Editing a nanobody against a DUF3168 domain-containing protein

The target is a DUF3168 domain-containing protein, with this sequence: MIDILNKIYSVLKDDEKLMKILDVKNVKFNDYPDVKDITKPYVVLDDFDDPIPEVHYDGKRAAYSYIVQVDVFVKANADYNARLRRNEISQRISDLLWKELKAGQVSNLGNEYNKEFALYRSTRRYEAIFYEEEN

The starting nanobody, numbered sequentially along its chain, was: QVQLQESGGGLVQAGGSLRLSCAASGRTDGIRRMAWFRQTPGKEREFVAAIFLVSDIALYADSVKGRLTISRGNAKNTVSLQMNVLKPDDTAVYYCAANRDLRKSDYDYWGQGTQVTVSS

The predicted pose of the binder on its target:
Amino acid sequence: MIDILNKIYSVLKDDEKLMKILDVKNVKFNDYPDVKDITKPYVVLDDFDDPIPEVHYDGKRAAYSYIVQVDVFVKANADYNARLRRNEISQRISDLLWKELKAGQVSNLGNEYNKEFALYRSTRRYEAIFYEEEN
Amino acid sequence: QVQLQESGGGLVQAGGSLRLSCAASGRTDGIRRMAWFRQTPGKEREFVAAIFLVSDIALYADSVKGRLTISRGNAKNTVSLQMNVLKPDDTAVYYCAANRDLRKSDYDYWGQGTQVTVSS
Repeated sequence: MIDILNKIYSVLKDDEKLMKILDVKNVKFNDYPDVKDITKPYVVLDDFDDPIPEVHYDGKRAAYSYIVQVDVFVKANADYNARLRRNEISQRISDLLWKELKAGQVSNLGNEYNKEFALYRSTRRYEAIFYEEEN
Repeated sequence: QVQLQESGGGLVQAGGSLRLSCAASGRTDGIRRMAWFRQTPGKEREFVAAIFLVSDIALYADSVKGRLTISRGNAKNTVSLQMNVLKPDDTAVYYCAANRDLRKSDYDYWGQGTQVTVSS
């Protein structure tokens, strides 16, 4: 089985366009923020379930389905429209996952706005499929 | 719910070809995977091939690689199984299956099956 979160992280950090609007230090694995502490765009990559075996036979390797949730958080500020910036980051991540990993969006858990903290959030789930042991 | 209908089964001689089709109807939004399984009397149902409807990635059991091909059909929510170089061991009832649940490998919806018989 592969480390899907690190594979996604590498794809994101290598994208110049994304890194202009997202500090790579704010891309976290499973580490959801305290919403009061968010000041800059923040992304969580979450592999909340084990990889799902899709092909299984005696003594042979299988293909696995990896489901990853991606949350994008952007706080309202004076420098840019946070709702649109959240959409921009979320869309760029979606495009990169498709282009580089053939990971398609399989669920849209929606967009939300937390009025108390002026925080825009987007949550999407993606599915990637890999054969085990592709040298 | 989702209803699945297979078609295209029949009798064919060894070395021959057959094309199965499966159409999904009902609540088809959100179907993630469609697959073919097969079963011989007295044996457990066996995975043959699956296709992920978002990515079009296809997966195959080792026993059928290179001979059987799963693909999207012409109609929405339809998949096909092209079966080439058929062997007597391919004789079975072929079932179409579908899944909406992202978190499990099991399939929630099953067709009635279509018989494929390969004569030697």

All structures and binding effects described here were computed, not measured.

The first variant, N99L+R103K, was predicted to form a better interface than the starting design, and it became the template, the best design so far and the base for further edits. Both positions lie in the binder's CDR3 loop, and neither N99 nor L99 touched the target steadily. R103 had rested against the target's F48 and D49, forming a salt bridge with D49, while lysine kept only F48. Elsewhere, the binder's R32 and S105 picked up the target's E127 and I52, and its V54 let go of the target's V106. The D49 salt bridge seemed dispensable, but neither edit could be credited alone.

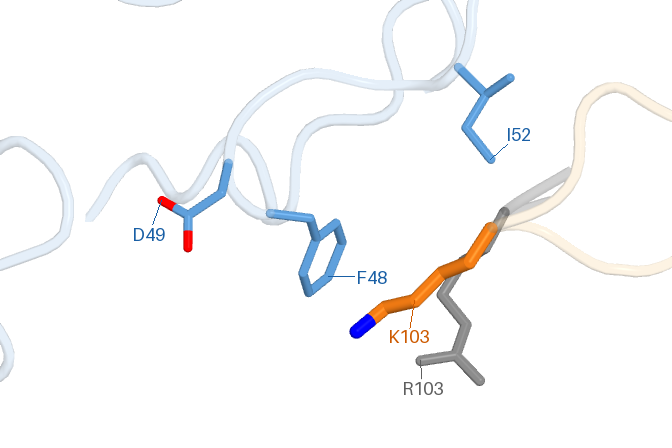
R103K near the target's F48, D49 and I52, with the old side chain in gray, the new one in orange and target residues in blue. Each close-up shows one of several predicted models, with close polar atoms joined by dashes; the text counts only contacts that most of the models share.

The R32Q+F52Y variant was modelled as a far weaker binder than the template, with no reliable binding pose. The binder's R32, in CDR1, had formed a salt bridge with the target's E127, and its F52, in CDR2, had leaned on the target's E127 and I129. Glutamine removed a charge and tyrosine added a hydroxyl, and either could have done the damage.

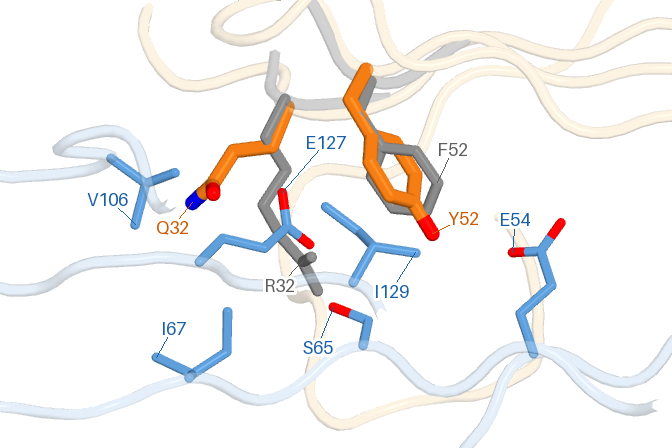
F52Y and R32Q laid onto the template's pose, near the target's E54, E127 and I129.

In silico, the affinity of R32N+R33D+S105G declined sharply, and its position on the target was uncertain. The binder's R32 and R33 had both paired with the target's E127, and R33 also had a salt bridge to the target's E54 and a hydrogen bond to its S65. Removing both positive charges and adding a negative one probably suited this acidic patch badly. Glycine also removed the CDR3 serine that had touched the target's I52.

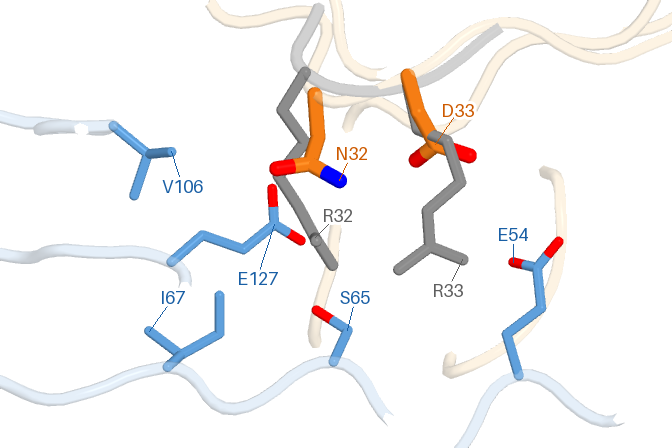
R32N and R33D laid onto the template's pose, near the target's E54, S65 and E127.

For I57A, predicted affinity fell steeply, leaving no trustworthy pose. The binder's I57, in CDR2, had sat against I129 on one of the target's strands. Alanine offers much less hydrophobic surface, and nothing else in this version of the loop appeared to make up for it.

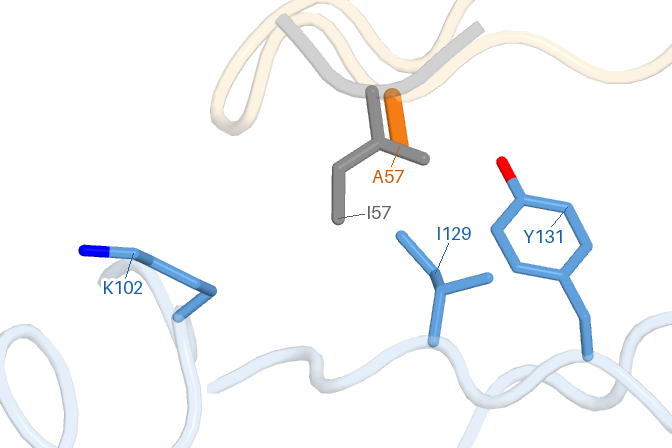
I57A beside the target's K102, I129 and Y131.

The interface of S55N was predicted to be worse than the template's. The binder's S55, in CDR2, had touched W98 on a target helix, whereas asparagine only grazed the target's K102 and I129. The binder's R33 also lost its salt bridge to the target's E54, and its S105 moved from the target's I52 to P53. In this setting, the larger side chain apparently found no good partner.

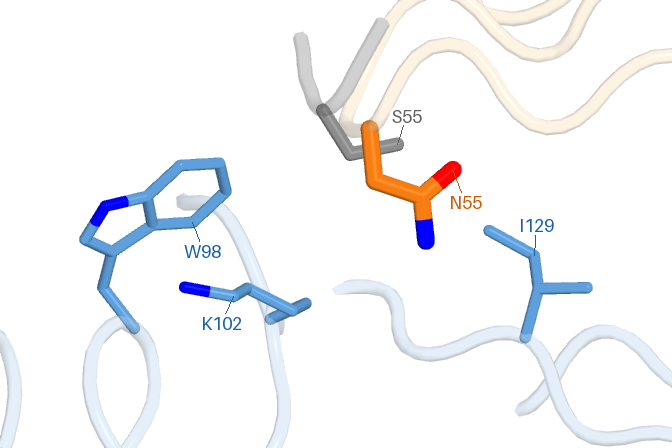
S55N beside the target's W98, K102 and I129.

The S55N+I57A+A58T variant was modelled as a stronger binder and became the template, although two of its edits had each fared badly alone. The binder's N55 now lay against the target's W98 and hydrogen bonded to the backbone of its K102, while A57 still reached the target's I129. The binder's A58 had made no steady contact, but T58 used its backbone to hydrogen bond with the target's Y131. Nearby, the binder's V54 gained the target's V106 and E127, while its F52 left E127 and its S105 left the target's I52. The three edits may have reseated CDR2 together, and the share due to A58T was not isolated.

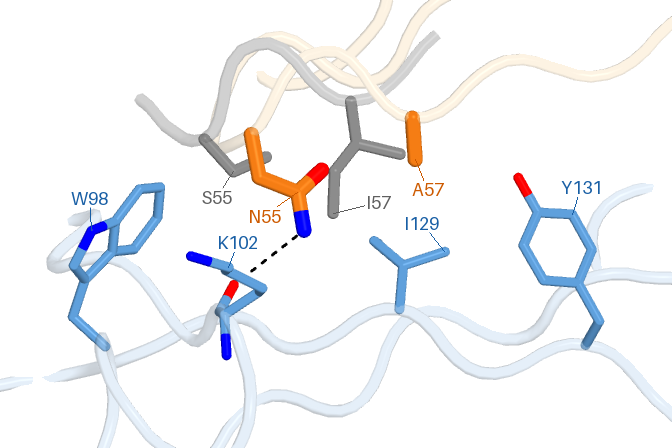
S55N and I57A among the target's W98, K102, I129 and Y131.

In silico, N55S+T58A+K103R lost a great deal of affinity and had no dependable pose. These reversions changed both CDR2 residues that had hydrogen bonded to the target's K102 and Y131, while the binder's K103 had no steady contact left to lose. The loop once again carried A57 without N55 and T58, which suggested that the alanine needed those neighbours.

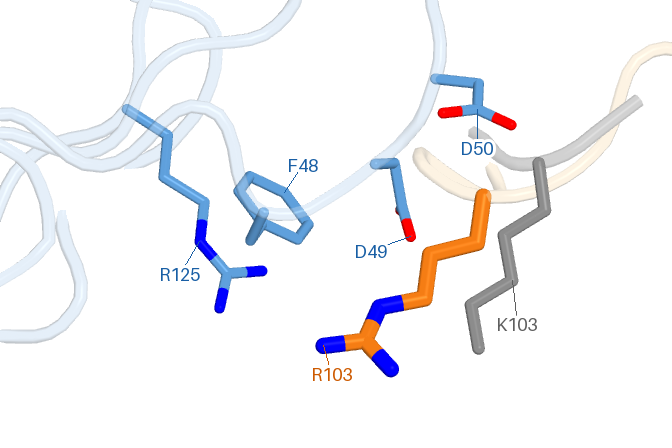
K103R near the target's F48, D49, D50 and R125.

For R32K+N55R, computed affinity fell far below the template's, and the binder could not be placed with confidence. Its R32 had hydrogen bonded to the target's S65 as well as pairing with E127. Lysine kept the charge but lacked arginine's broad hydrogen bonding group, and an arginine at binder position 55 may have been too long for the spot by the target's W98 and K102. The two effects could not be separated.

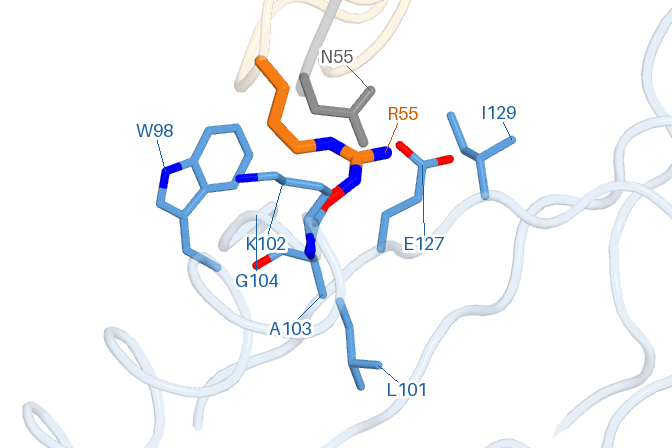
N55R near the target's W98, K102, E127 and I129.

The interface of R33E+F52P+S105T was predicted to be much worse, with no credible pose. In the template, the binder's R33 only brushed the target's V55, its F52 lay on the target's A63 and I129, and its S105 touched the target's P53. Reversing a charge near the target's E127 and swapping an aromatic ring for a backbone-constraining proline were both plausible causes, though threonine could not be cleared.

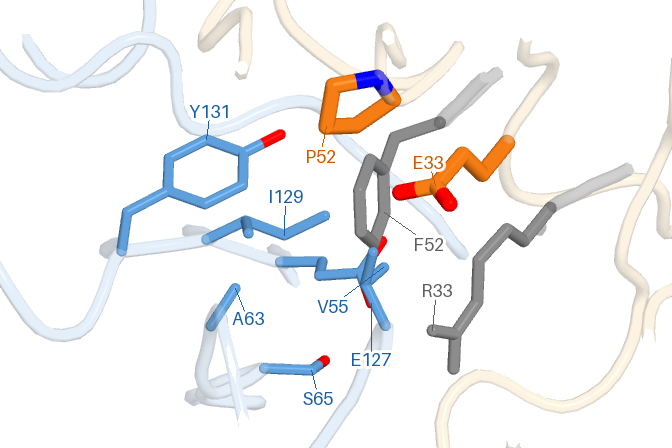
F52P and R33E near the target's V55, A63, E127 and I129.

The R33M variant was modelled as a far weaker binder, again without a reliable pose. The arginine's faint contact with the target's V55 did not explain so large a loss. Its positive charge may have mattered near the acidic target surface, or it may have helped shape the binder's loops.

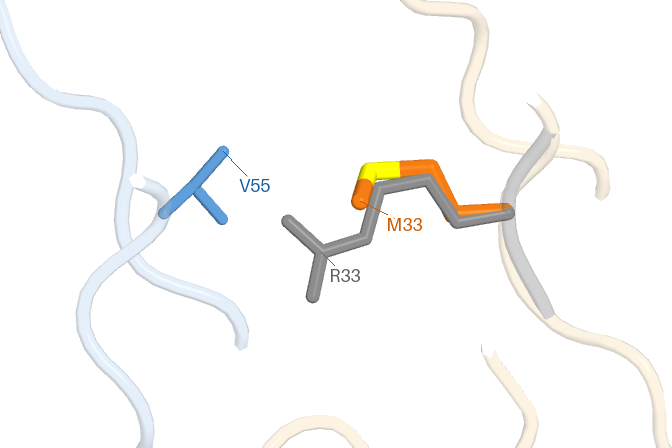
R33M laid onto the template's pose, next to the target's V55.

In silico, the affinity of L59Q dropped steeply, and its placement was uncertain. The binder's L59, in CDR2, had nestled among the target's V55, Y57, A63 and Y131. A polar amide was probably a poor substitute on this largely hydrophobic patch of strands.

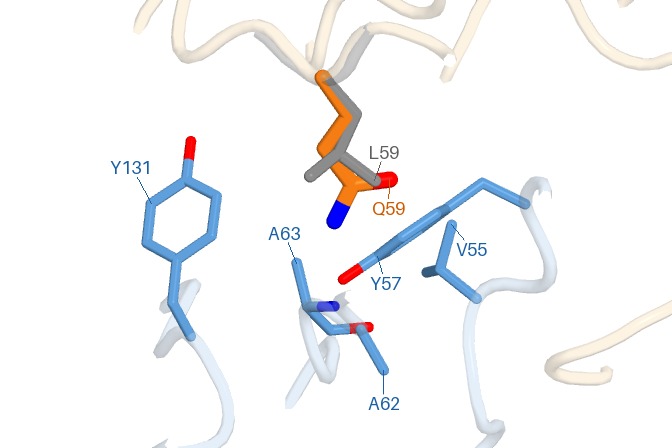
L59Q laid onto the template's pose, among the target's V55, Y57, A62, A63 and Y131.

For N55S, predicted affinity fell relative to the template. Serine lost the hydrogen bond to the backbone of the target's K102 and only skimmed that residue, W98 and I129. The binder's V54 and L59 also lost the target's E127 and V55, respectively. Asparagine was thus favored over serine alongside the binder's A57 and T58, the reverse of the result with I57 and A58.

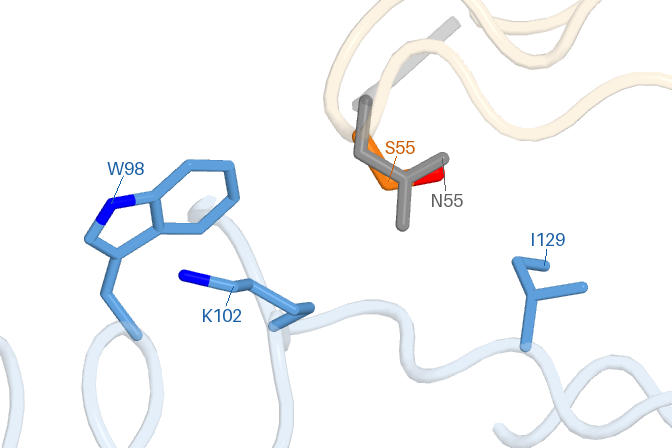
N55S beside the target's W98, K102 and I129.

The interface of R32S was predicted to be far worse than the template's, and no convincing pose emerged. Serine is uncharged and probably too short to replace the arginine's links to the target's S65 and E127. As a lone edit, it supplied the direct evidence for the binder's R32 that the earlier combinations could not.

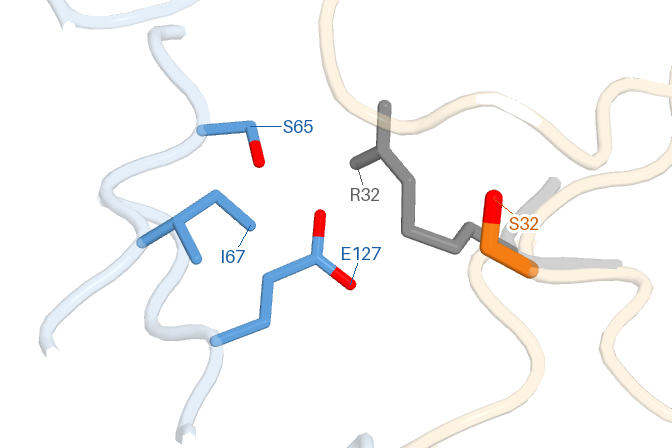
R32S near the target's S65, I67 and E127.

The R33Q+S105M variant was modelled as a much weaker binder with no settled pose. Glutamine removed the charge of the binder's R33, which had only grazed the target's V55, and methionine added bulk where the binder's S105 met the target's P53. The result echoed R33M, though the second edit may have contributed.

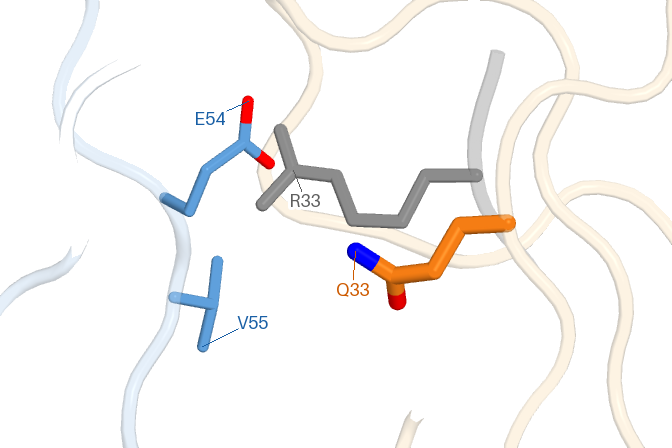
R33Q near the target's E54 and V55.

In silico, Y107F improved affinity, and it became the template. The binder's Y107, in CDR3, had made no steady contact, but phenylalanine settled against the target's Y57. The binder's A50 joined it there, and the backbone of its framework residue F47 hydrogen bonded to the target's D58, while its L59 lost the target's V55. Dropping the hydroxyl may have let the target's Y57 fit into a more hydrophobic cradle.

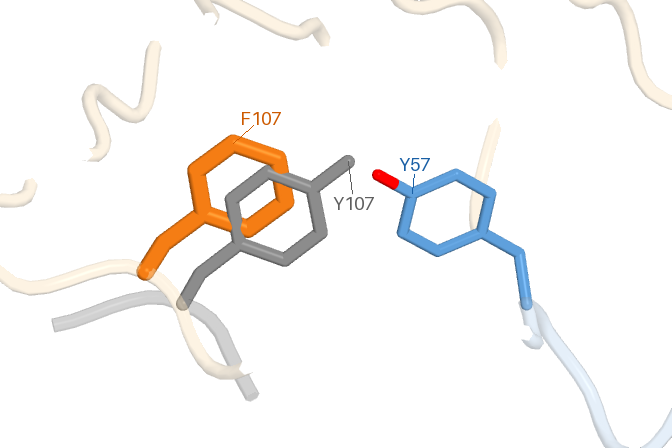
Y107F beside the target's Y57.

For F52Y, predicted affinity fell sharply. The binder's F52 had covered the target's V55 and I129, while tyrosine kept I129 and traded V55 for A63. That modest shift hardly explained the size of the loss, but burying a hydroxyl on a hydrophobic surface may have been costly.

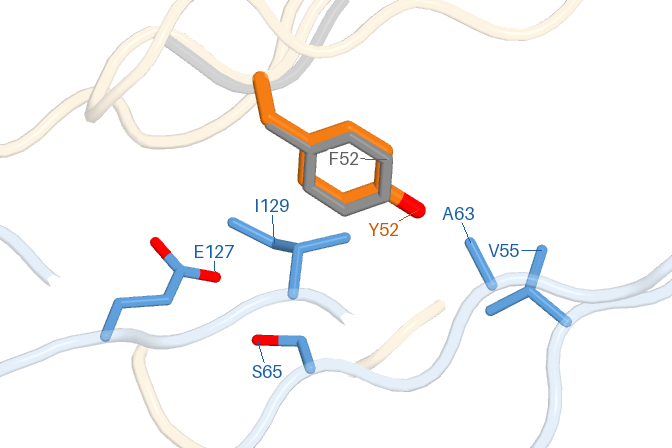
F52Y among the target's V55, A63, S65, E127 and I129.

The interface of F52M+L59I was predicted to be much worse, with no trustworthy pose. The binder's F52 had rested on the target's V55 and I129, and its L59 on the target's Y57, A62, A63 and Y131. Both replacements were hydrophobic, so shape probably mattered at one or both positions: methionine lacks a flat ring, and isoleucine branches closer to the backbone.

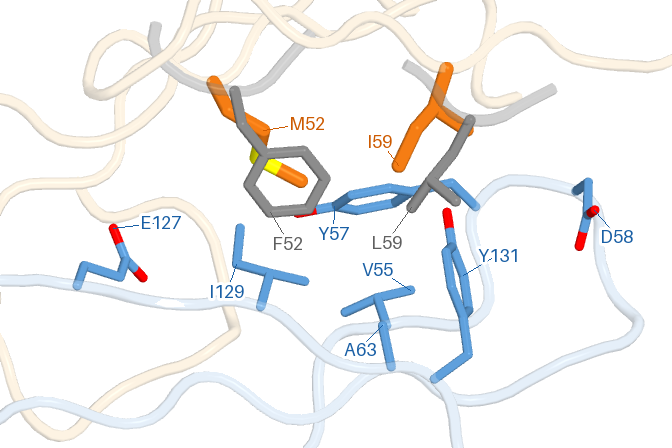
L59I and F52M among the target's V55, Y57, A63, I129 and Y131.

The best design overall was the Y107F variant, carrying S55N+I57A+A58T+N99L+R103K+Y107F. It was predicted to bind far better than the starting nanobody, though its modelled interface was only moderately certain.

Its sequence was: QVQLQESGGGLVQAGGSLRLSCAASGRTDGIRRMAWFRQTPGKEREFVAAIFLVNDATLYADSVKGRLTISRGNAKNTVSLQMNVLKPDDTAVYYCAALRDLKKSDFDYWGQGTQVTVSS

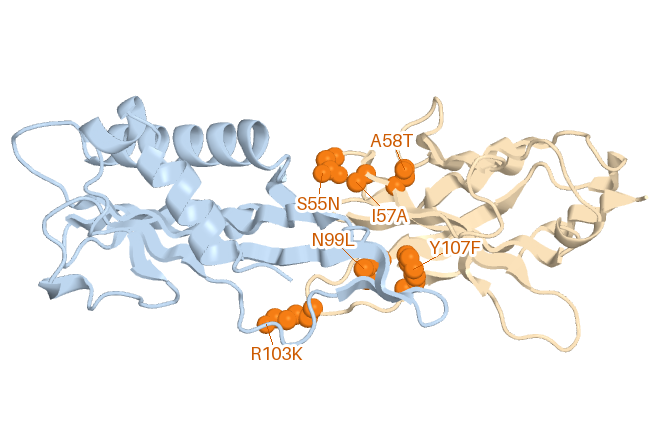
The final complex, with the target in pale blue, the binder in pale orange and side chains that differ from the start as orange spheres.

The predictions favor a binder that covers the target's hydrophobic strands and brings positive charge to its E127. That means arginine at binder positions 32 and 33, both of which formed salt bridges with E127 in the final model. It also means phenylalanine at 52, over the target's V55 and I129, and leucine at 59, against the target's Y57, A62, A63 and Y131. Phenylalanine at 107 is favored for surrounding the target's Y57 together with the binder's F37, F47 and A50. In CDR2, the binder's N55, A57 and T58 are favored as a set, reaching the target's W98, K102 backbone and Y131. The predictions argue against replacing either arginine, adding polar groups at binder positions 52 or 59, assuming that any hydrophobic side chain will do there, or making the CDR2 edits S55N or I57A alone.